The target is an OB domain-containing protein from unclassified Theionarchaea.

Target sequence: MRRAPAVERDICDIDEHDIRVSVVGTVIKKDPIQYSMIIDDGTGSVTVFADKLFDVQSIIRVIGRPQIRGEPILDAEIVQDFTDFDLEFFKKVQEMES

Starting minibinder: MPSEELVQKFIKFLDEFFRVEFPEEVEVLKSIIKNDPDSLDKIEEYLDKIDDKFDSFAKIIRKIVKFMKEQ

The two are predicted to dock like this:
Amino acid sequence: MRRAPAVERDICDIDEHDIRVSVVGTVIKKDPIQYSMIIDDGTGSVTVFADKLFDVQSIIRVIGRPQIRGEPILDAEIVQDFTDFDLEFFKKVQEMES
Amino acid sequence: MPSEELVQKFIKFLDEFFRVEFPEEVEVLKSIIKNDPDSLDKIEEYLDKIDDKFDSFAKIIRKIVKFMKEQ
Repeated sequence: MRRAPAVERDICDIDEHDIRVSVVGTVIKKDPIQYSMIIDDGTGSVTVFADKLFDVQSIIRVIGRPQIRGEPILDAEIVQDFTDFDLEFFKKVQEMES
Repeated sequence: MPSEELVQKFIKFLDEFFRVEFPEEVEVLKSIIKNDPDSLDKIEEYLDKIDDKFDSFAKIIRKIVKFMKEQ
């Protein structure tokens, strides 16, 4: 059974009413005690709770459920290493009008 | 007809960004872009058939098709 598709969001646009979101950002803080990271995509920062953590400066994609606990957080379902991902191509594509 | 370089960028993007959520759709798109002479138009036809709840997927792929057509 296929899950509901994640909605691609800038961090500043994360909406707690979304079922699943996808964000791409750089790890700016890693907290292995709390099983969390903070990622930043240039529009904002969000705390991500995940079983697998990546080092500061890693570029990652997070698919997860947004929650509000004072501030938006992501409860990660999937975390992918995007360090080798072609972000330039992705940005060019996102600038295209539909 | 997209260049072989663009075809490989598209395939890599599909595998990295969409395979985890849309493995069947990724394989369909890879087959079309590799094998069909009117591949970009056939990709658009395929996207018209899939469910509107895949809107983010279809929106991003349509932008890639538009980018390739303009190259």

All structures and binding effects here are computed predictions, plausible perhaps, but not measured.

## Variant 1

Does F17Y+K49E+K53E strengthen the binder's hold on the target?

Result: No, predicted binding stays roughly where it was. In the binder's first helix, Tyr17 keeps phenylalanine's packing against target Glu8, Arg61, Phe82, Phe85 and Phe90, and adds a hydrogen bond to Glu8. Binder Glu21, however, loses its bond to target Ala6, perhaps offsetting this. The third-helix positions 49 and 53 make little or no contact. The starting design remains the template, the best so far.

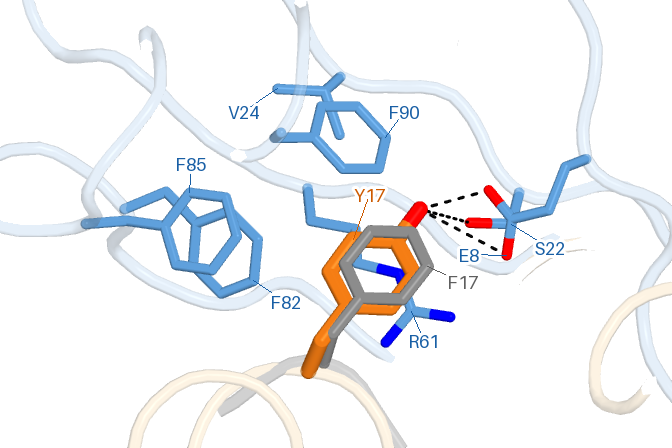
F17Y near target Glu8, Arg61 and Phe85, with the old side chain gray, the new one orange and target residues blue. Here and below, any dashes link polar atoms that lie close in one sampled model; the text follows the consensus of the predictions, so the two can differ.

## Variant 2

Would F13Y+E24M+F54N hurt the binder's grip?

Result: Yes, it is predicted to weaken binding. Tyr13, in the first helix, still meets target Phe85, Phe89 and Phe90. But Met24 gives up the second helix's Glu24 salt bridge to target Arg2, and Asn54 loses phenylalanine's packing on Arg2 and Pro5, probably loosening that end of the interface.

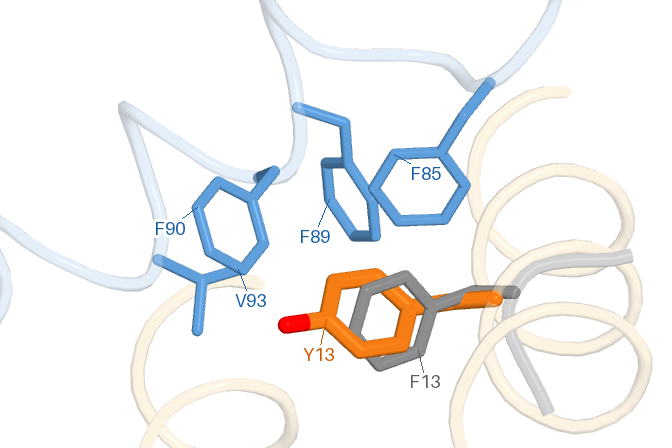
F13Y beside target Phe85, Phe89 and Phe90.

## Variant 3

Up, down or flat: binding after F17Y+F67Y?

Result: Up, as modelled, and this becomes the template. Binder Tyr17 now hydrogen-bonds to target Glu8 and Ser22, while third-helix Tyr67 keeps the old contacts with target Phe89, Lys92 and Met96. Adding polar bonds without sacrificing ring packing may help, though neither mutation is isolated.

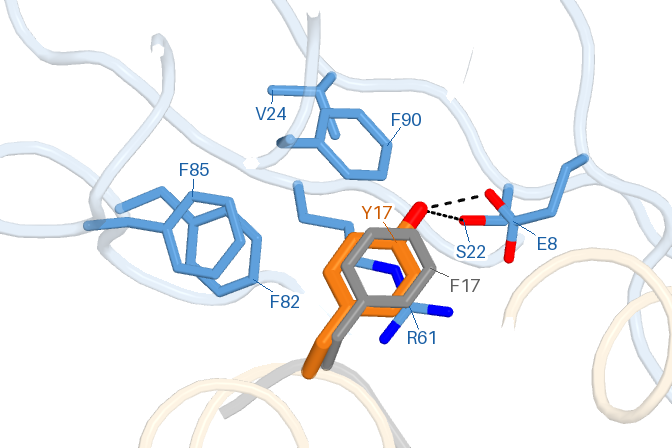
F17Y with target Glu8, Ser22 and Arg61.

## Variant 4

What is the expected affinity change for E16D+E25D+K63E?

Result: A decrease. First-helix Asp16 preserves its contacts, but the shorter Asp25, in the second helix, loses the salt bridge to target Arg2. In the third helix, Lys63 lay against target Val93 and Met96 and bonded to Met96's backbone. Glu63 instead approaches target Glu97, which probably repels it.

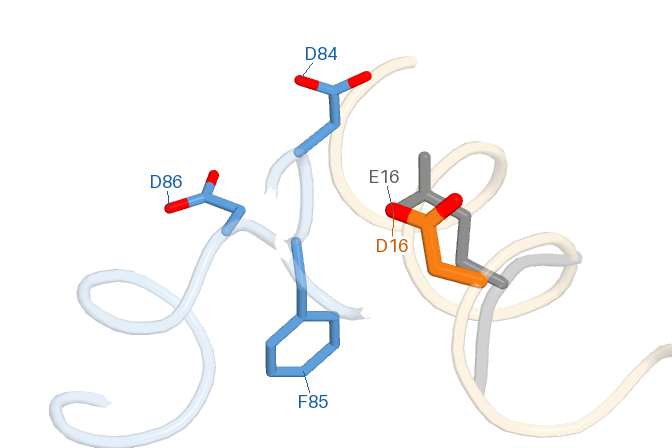
E16D near target Asp84, Phe85 and Asp86.

## Variant 5

Is F13Y+E16K an improvement over the template?

Result: No, it is a predicted step backward. Binder Lys16 gains a salt bridge to target Asp84, and Tyr13 keeps its neighbors, so the contacts do not explain the decline. Both F13Y variants fare worse, hinting that a hydroxyl is unwelcome among the target's phenylalanines.

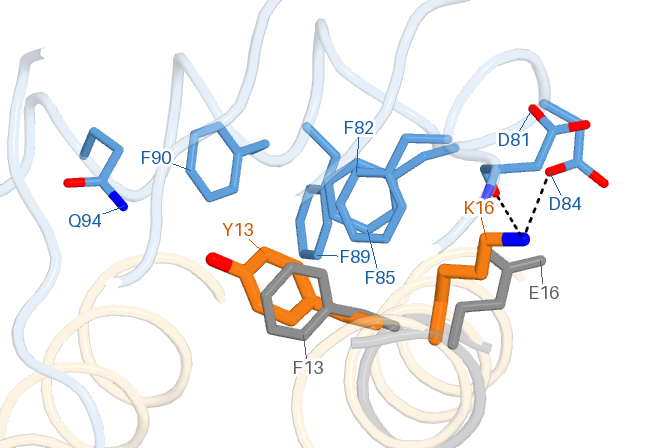
E16K and F13Y with target Asp84, Phe85, Phe89 and Phe90.

## Variant 6

Does D52E+F54L+I64A strengthen the binder's hold?

Result: No, computed binding is about the same, and the template stays. In the third helix, Glu52 remains out of contact and Leu54 only grazes target Arg2, where phenylalanine packed. Ala64 still reaches target Val93, so a large side chain seems unnecessary there.

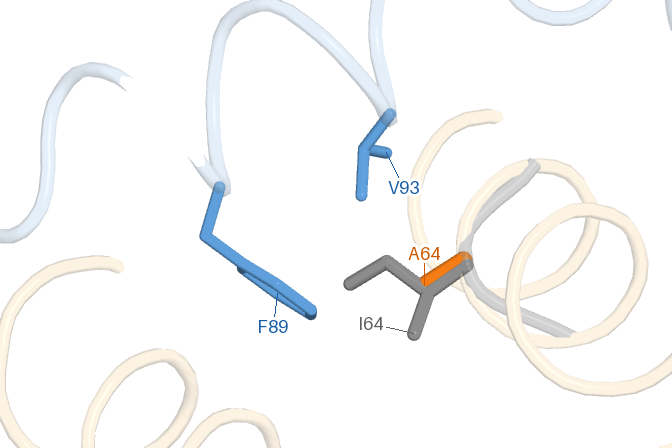
I64A beside target Phe89 and Val93.

## Variant 7

Would E16D+A58V hurt the binder's grip?

Result: Yes, binding is expected to weaken. Binder Asp16 stays against target Phe85 but loses the backbone hydrogen bond to Gln80, and binder Tyr17 loses its bond to target Ser22. Third-helix position 58 has no lasting target contact either way, so any effect of the bulkier valine is probably indirect.

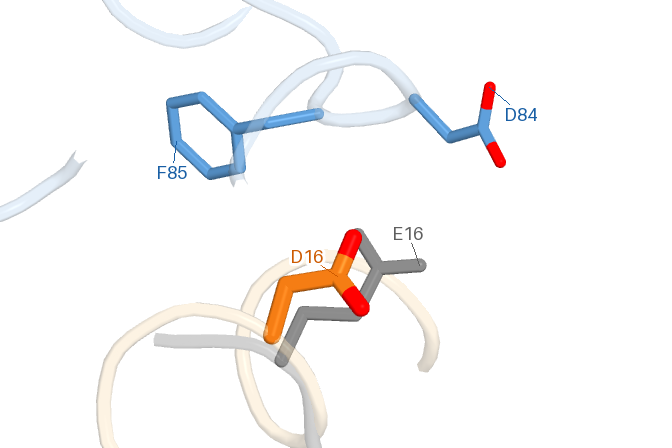
E16D near target Asp84 and Phe85.

## Variant 8

Up, down or flat: binding after F18Y+F54R+I60V?

Result: Down, by a large predicted margin. First-helix Tyr18 gains a hydrogen bond to target Glu8. In the third helix, though, Arg54 abandons phenylalanine's packing on target Arg2, possibly through charge repulsion, and the smaller Val60 only brushes Glu8. Binder Phe22 and Lys63 also lose packing on target Pro5 and Met96, respectively, suggesting a wider shift.

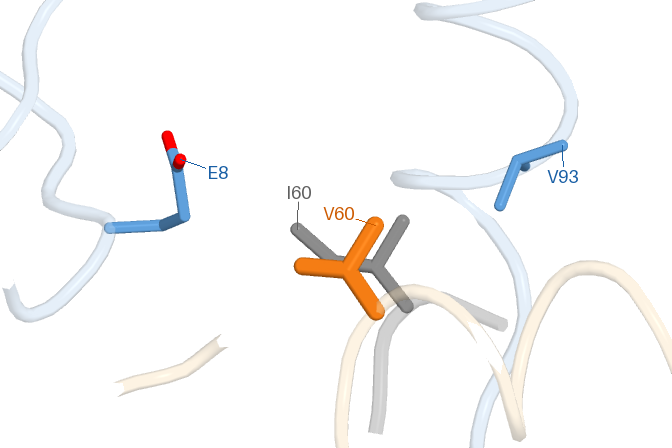
I60V near target Glu8 and Val93.

## Variant 9

What is the expected affinity change for Y17F+K53E+Y67F?

Result: None to speak of, so the template keeps its tyrosines. Both binder phenylalanines preserve the packing, although position 17 loses its bonds to target Glu8 and Ser22, and Glu53 eases away from target Pro5. Either the hydroxyls matter less than variant 3 suggests, or K53E compensates.

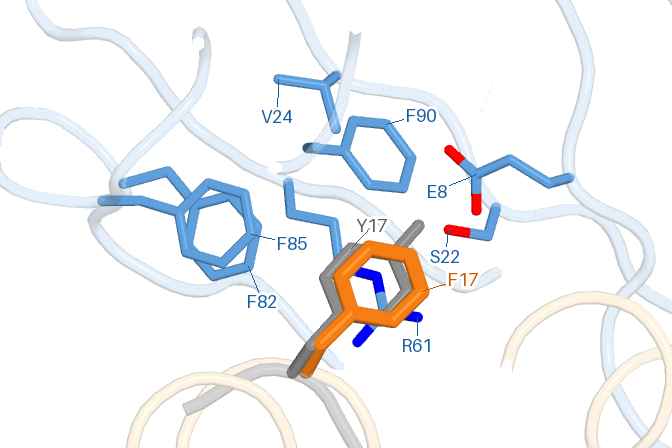
Y17F with target Glu8, Ser22 and Arg61.

## Variant 10

Is Y17L+K63L+I64L an improvement over the template?

Result: No, the prediction is a step backward. Binder Leu17 still reaches the target's phenylalanines but no longer packs against Glu8 or Arg61, which suggests the site prefers a broad ring. Binder Leu63 loses lysine's bond to the target Met96 backbone, and Leu64's added contact with target Phe89 does not rescue the variant.

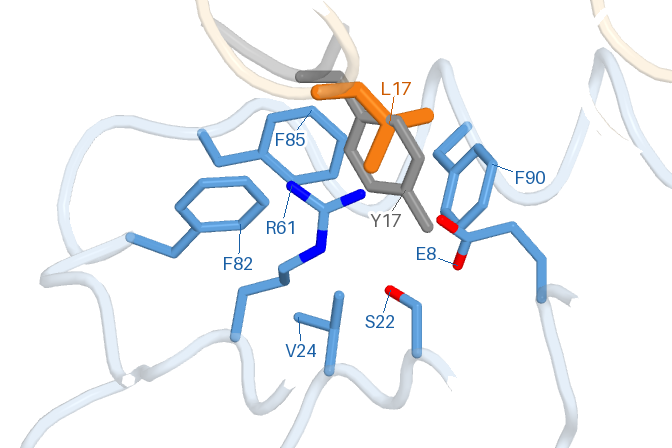
Y17L among target Glu8, Arg61, Phe82, Phe85 and Phe90.

## Variant 11

Does S56N+I64V+K66Y strengthen the binder's hold?

Result: No, modelled binding gets weaker. Two third-helix hydrogen bonds to the target's backbone disappear, Ser56 to Glu8 and Lys66 to Glu97, and these are plausible causes. Binder Tyr66 also trades target Met96 for Glu97 and Ser98, while Val64 keeps its contact with target Val93.

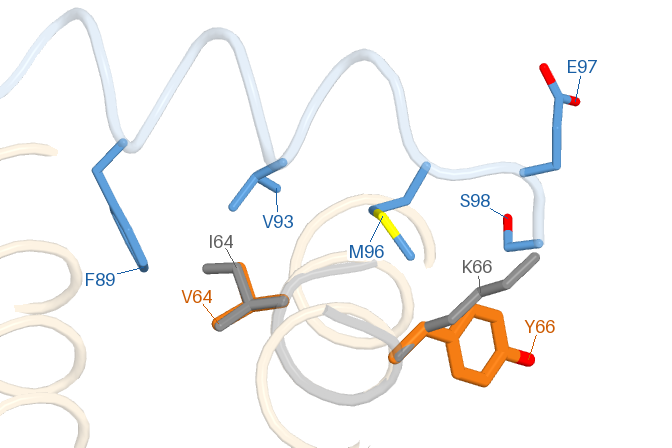
K66Y and I64V with target Val93, Met96, Glu97 and Ser98.

## Variant 12

Would E16D+K53E+I64A hurt the binder's grip?

Result: No, it is predicted to improve it, and all three mutations enter the template. Binder Asp16 and Ala64 keep their predecessors' contacts, while Glu53 loosens from target Pro5. Binder Phe10 and Lys12 gain contacts with target Phe89 and Asp84, though binder Glu21 loses its salt bridge to target Arg61.

Perhaps the small alanine lets the helices settle differently. Yet each mutation has already appeared in level or worse variants, so none earns the credit alone.

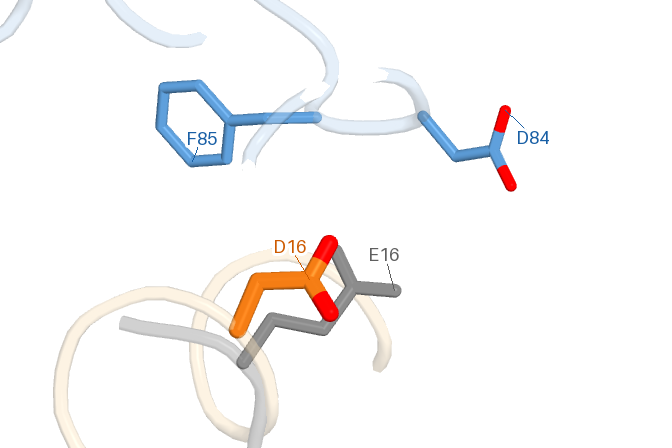
E16D beside target Asp84 and Phe85.

## Variant 13

Up, down or flat: binding after K59T+K63Y?

Result: Down, in the prediction. Third-helix Thr59 loses only a faint touch on target Ser98. Binder Tyr63 keeps the packing but drops the bond to the target Met96 backbone, and binder Lys66 loses its bond to target Glu97. The glutamate and leucine variants at position 63 lose the same two bonds, so lysine seems to suit this spot.

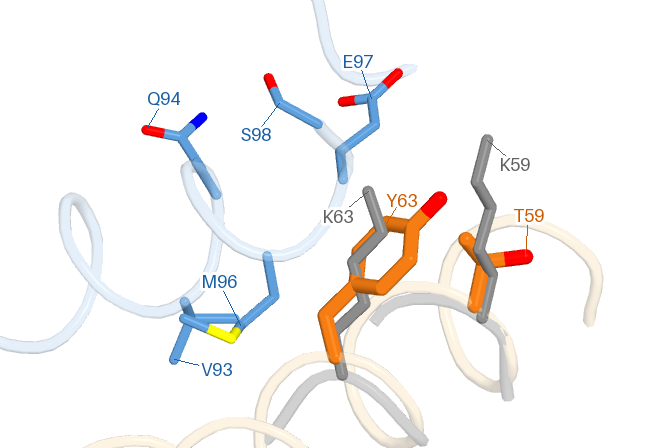
K63Y and K59T near target Val93, Met96, Glu97 and Ser98.

## Variant 14

What is the expected affinity change for I60V+K66R?

Result: A decrease. Binder Arg66 reproduces lysine's contacts with target Met96 and Glu97, and Val60, like the isoleucine, only skims target Val93. The contacts offer no clear explanation, although both I60V variants fare worse.

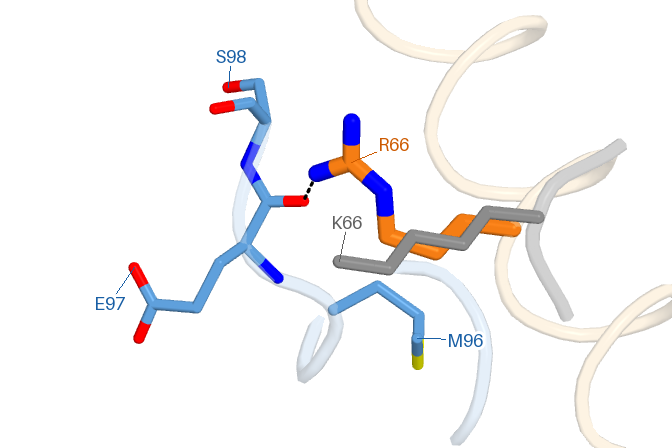
K66R with target Met96, Glu97 and Ser98.

## Variant 15

Is Y17F+F22Y an improvement over the template?

Result: No, it is predicted to be on par, and the template stands. Binder Phe17 loses the hydrogen bond to target Glu8 but keeps the aromatic packing, again suggesting that the ring matters most. In the loop after the first helix, Tyr22 meets target Pro5 more lightly than phenylalanine does.

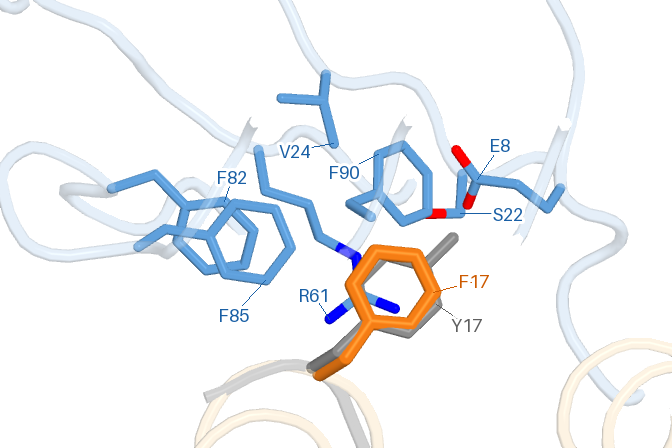
Y17F among target Glu8, Arg61, Phe82, Phe85 and Phe90.

## Variant 16

Does K12H+E21Y strengthen the binder's hold?

Result: No, computed binding gets weaker. Both first-helix mutations remove a hydrogen bond to the target's backbone, Lys12 to Asp84 and Glu21 to Ala6. Tyr21 still rests on target Ile63, but that packing apparently cannot replace the polar anchors.

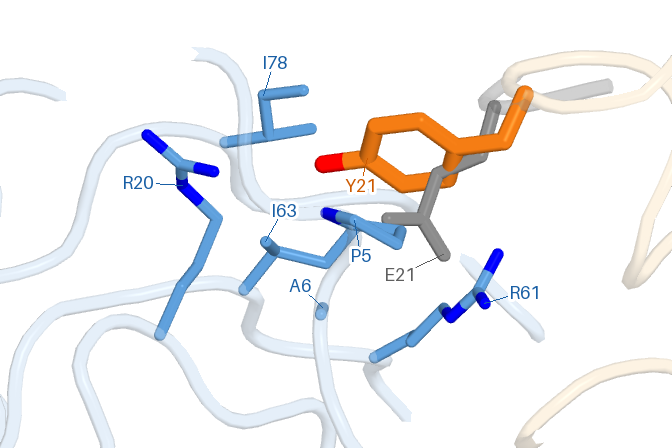
E21Y near target Ala6, Arg20, Arg61 and Ile63.

## Variant 17

Would F18I+S31N+F57Y hurt the binder's grip?

Result: No, it is expected to improve it, making this the new template. Third-helix Phe57 had no lasting target contact, whereas Tyr57 packs against target Pro5 and hydrogen-bonds to Arg61. That is the likeliest source of the gain, although Ile18 and Asn31, which lie off the interface in the first and second helices, could contribute indirectly.

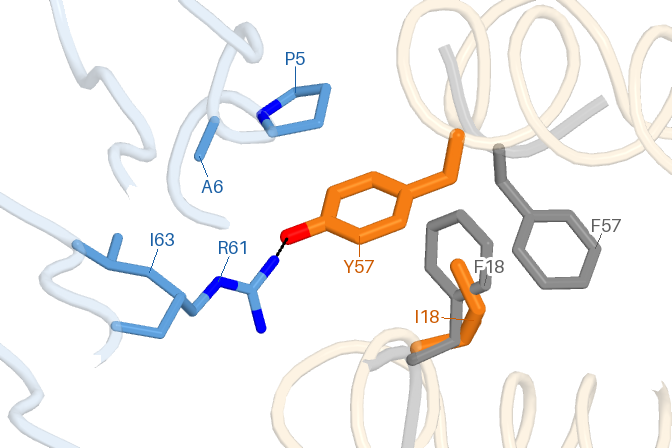
F57Y and F18I, with target Pro5, Ala6, Arg61 and Ile63.

## What the target wants

The best design overall is variant 17, predicted to bind far better than the start. It carries E16D+F17Y+F18I+S31N+K53E+F57Y+I64A+F67Y.

Final sequence: MPSEELVQKFIKFLDDYIRVEFPEEVEVLKNIIKNDPDSLDKIEEYLDKIDDEFDSYAKIIRKAVKYMKEQ

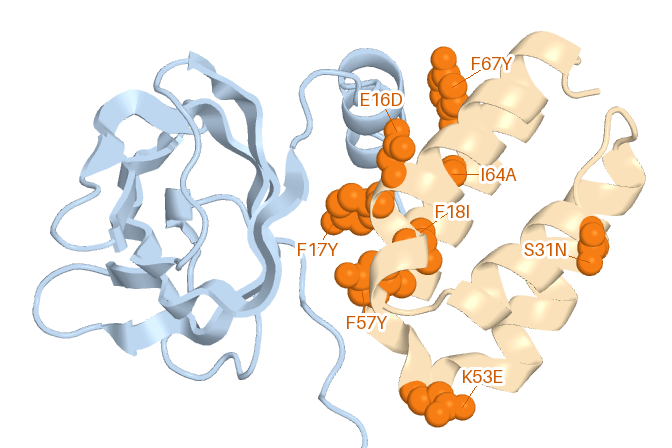
The final complex, with the target pale blue, the binder pale orange and side chains that differ from the start as orange spheres.

The predictions favor an aromatic core: binder Phe13 and either tyrosine or phenylalanine at 17 and 67, covering target Phe82, Phe85, Phe89, Phe90 and Met96. Alanine suffices at binder position 64, against target Val93.

Around that core, they favor binder side chains that hydrogen-bond to the target's backbone: Lys12 to Asp84, Glu21 to Ala6, Ser56 near Ala6, Lys63 to Met96 and Lys66 to Glu97. Binder Tyr57 links target Pro5 and Arg61, while binder Glu25 and Glu53 pair with target Arg2 in the final model.

They disfavor variants with tyrosine at binder position 13, leucine at 17, valine at 60, polar replacements for Phe54, or a substitute for Lys63, such as an acid beside target Glu97. Since every variant combines mutations, each of these preferences remains an inference.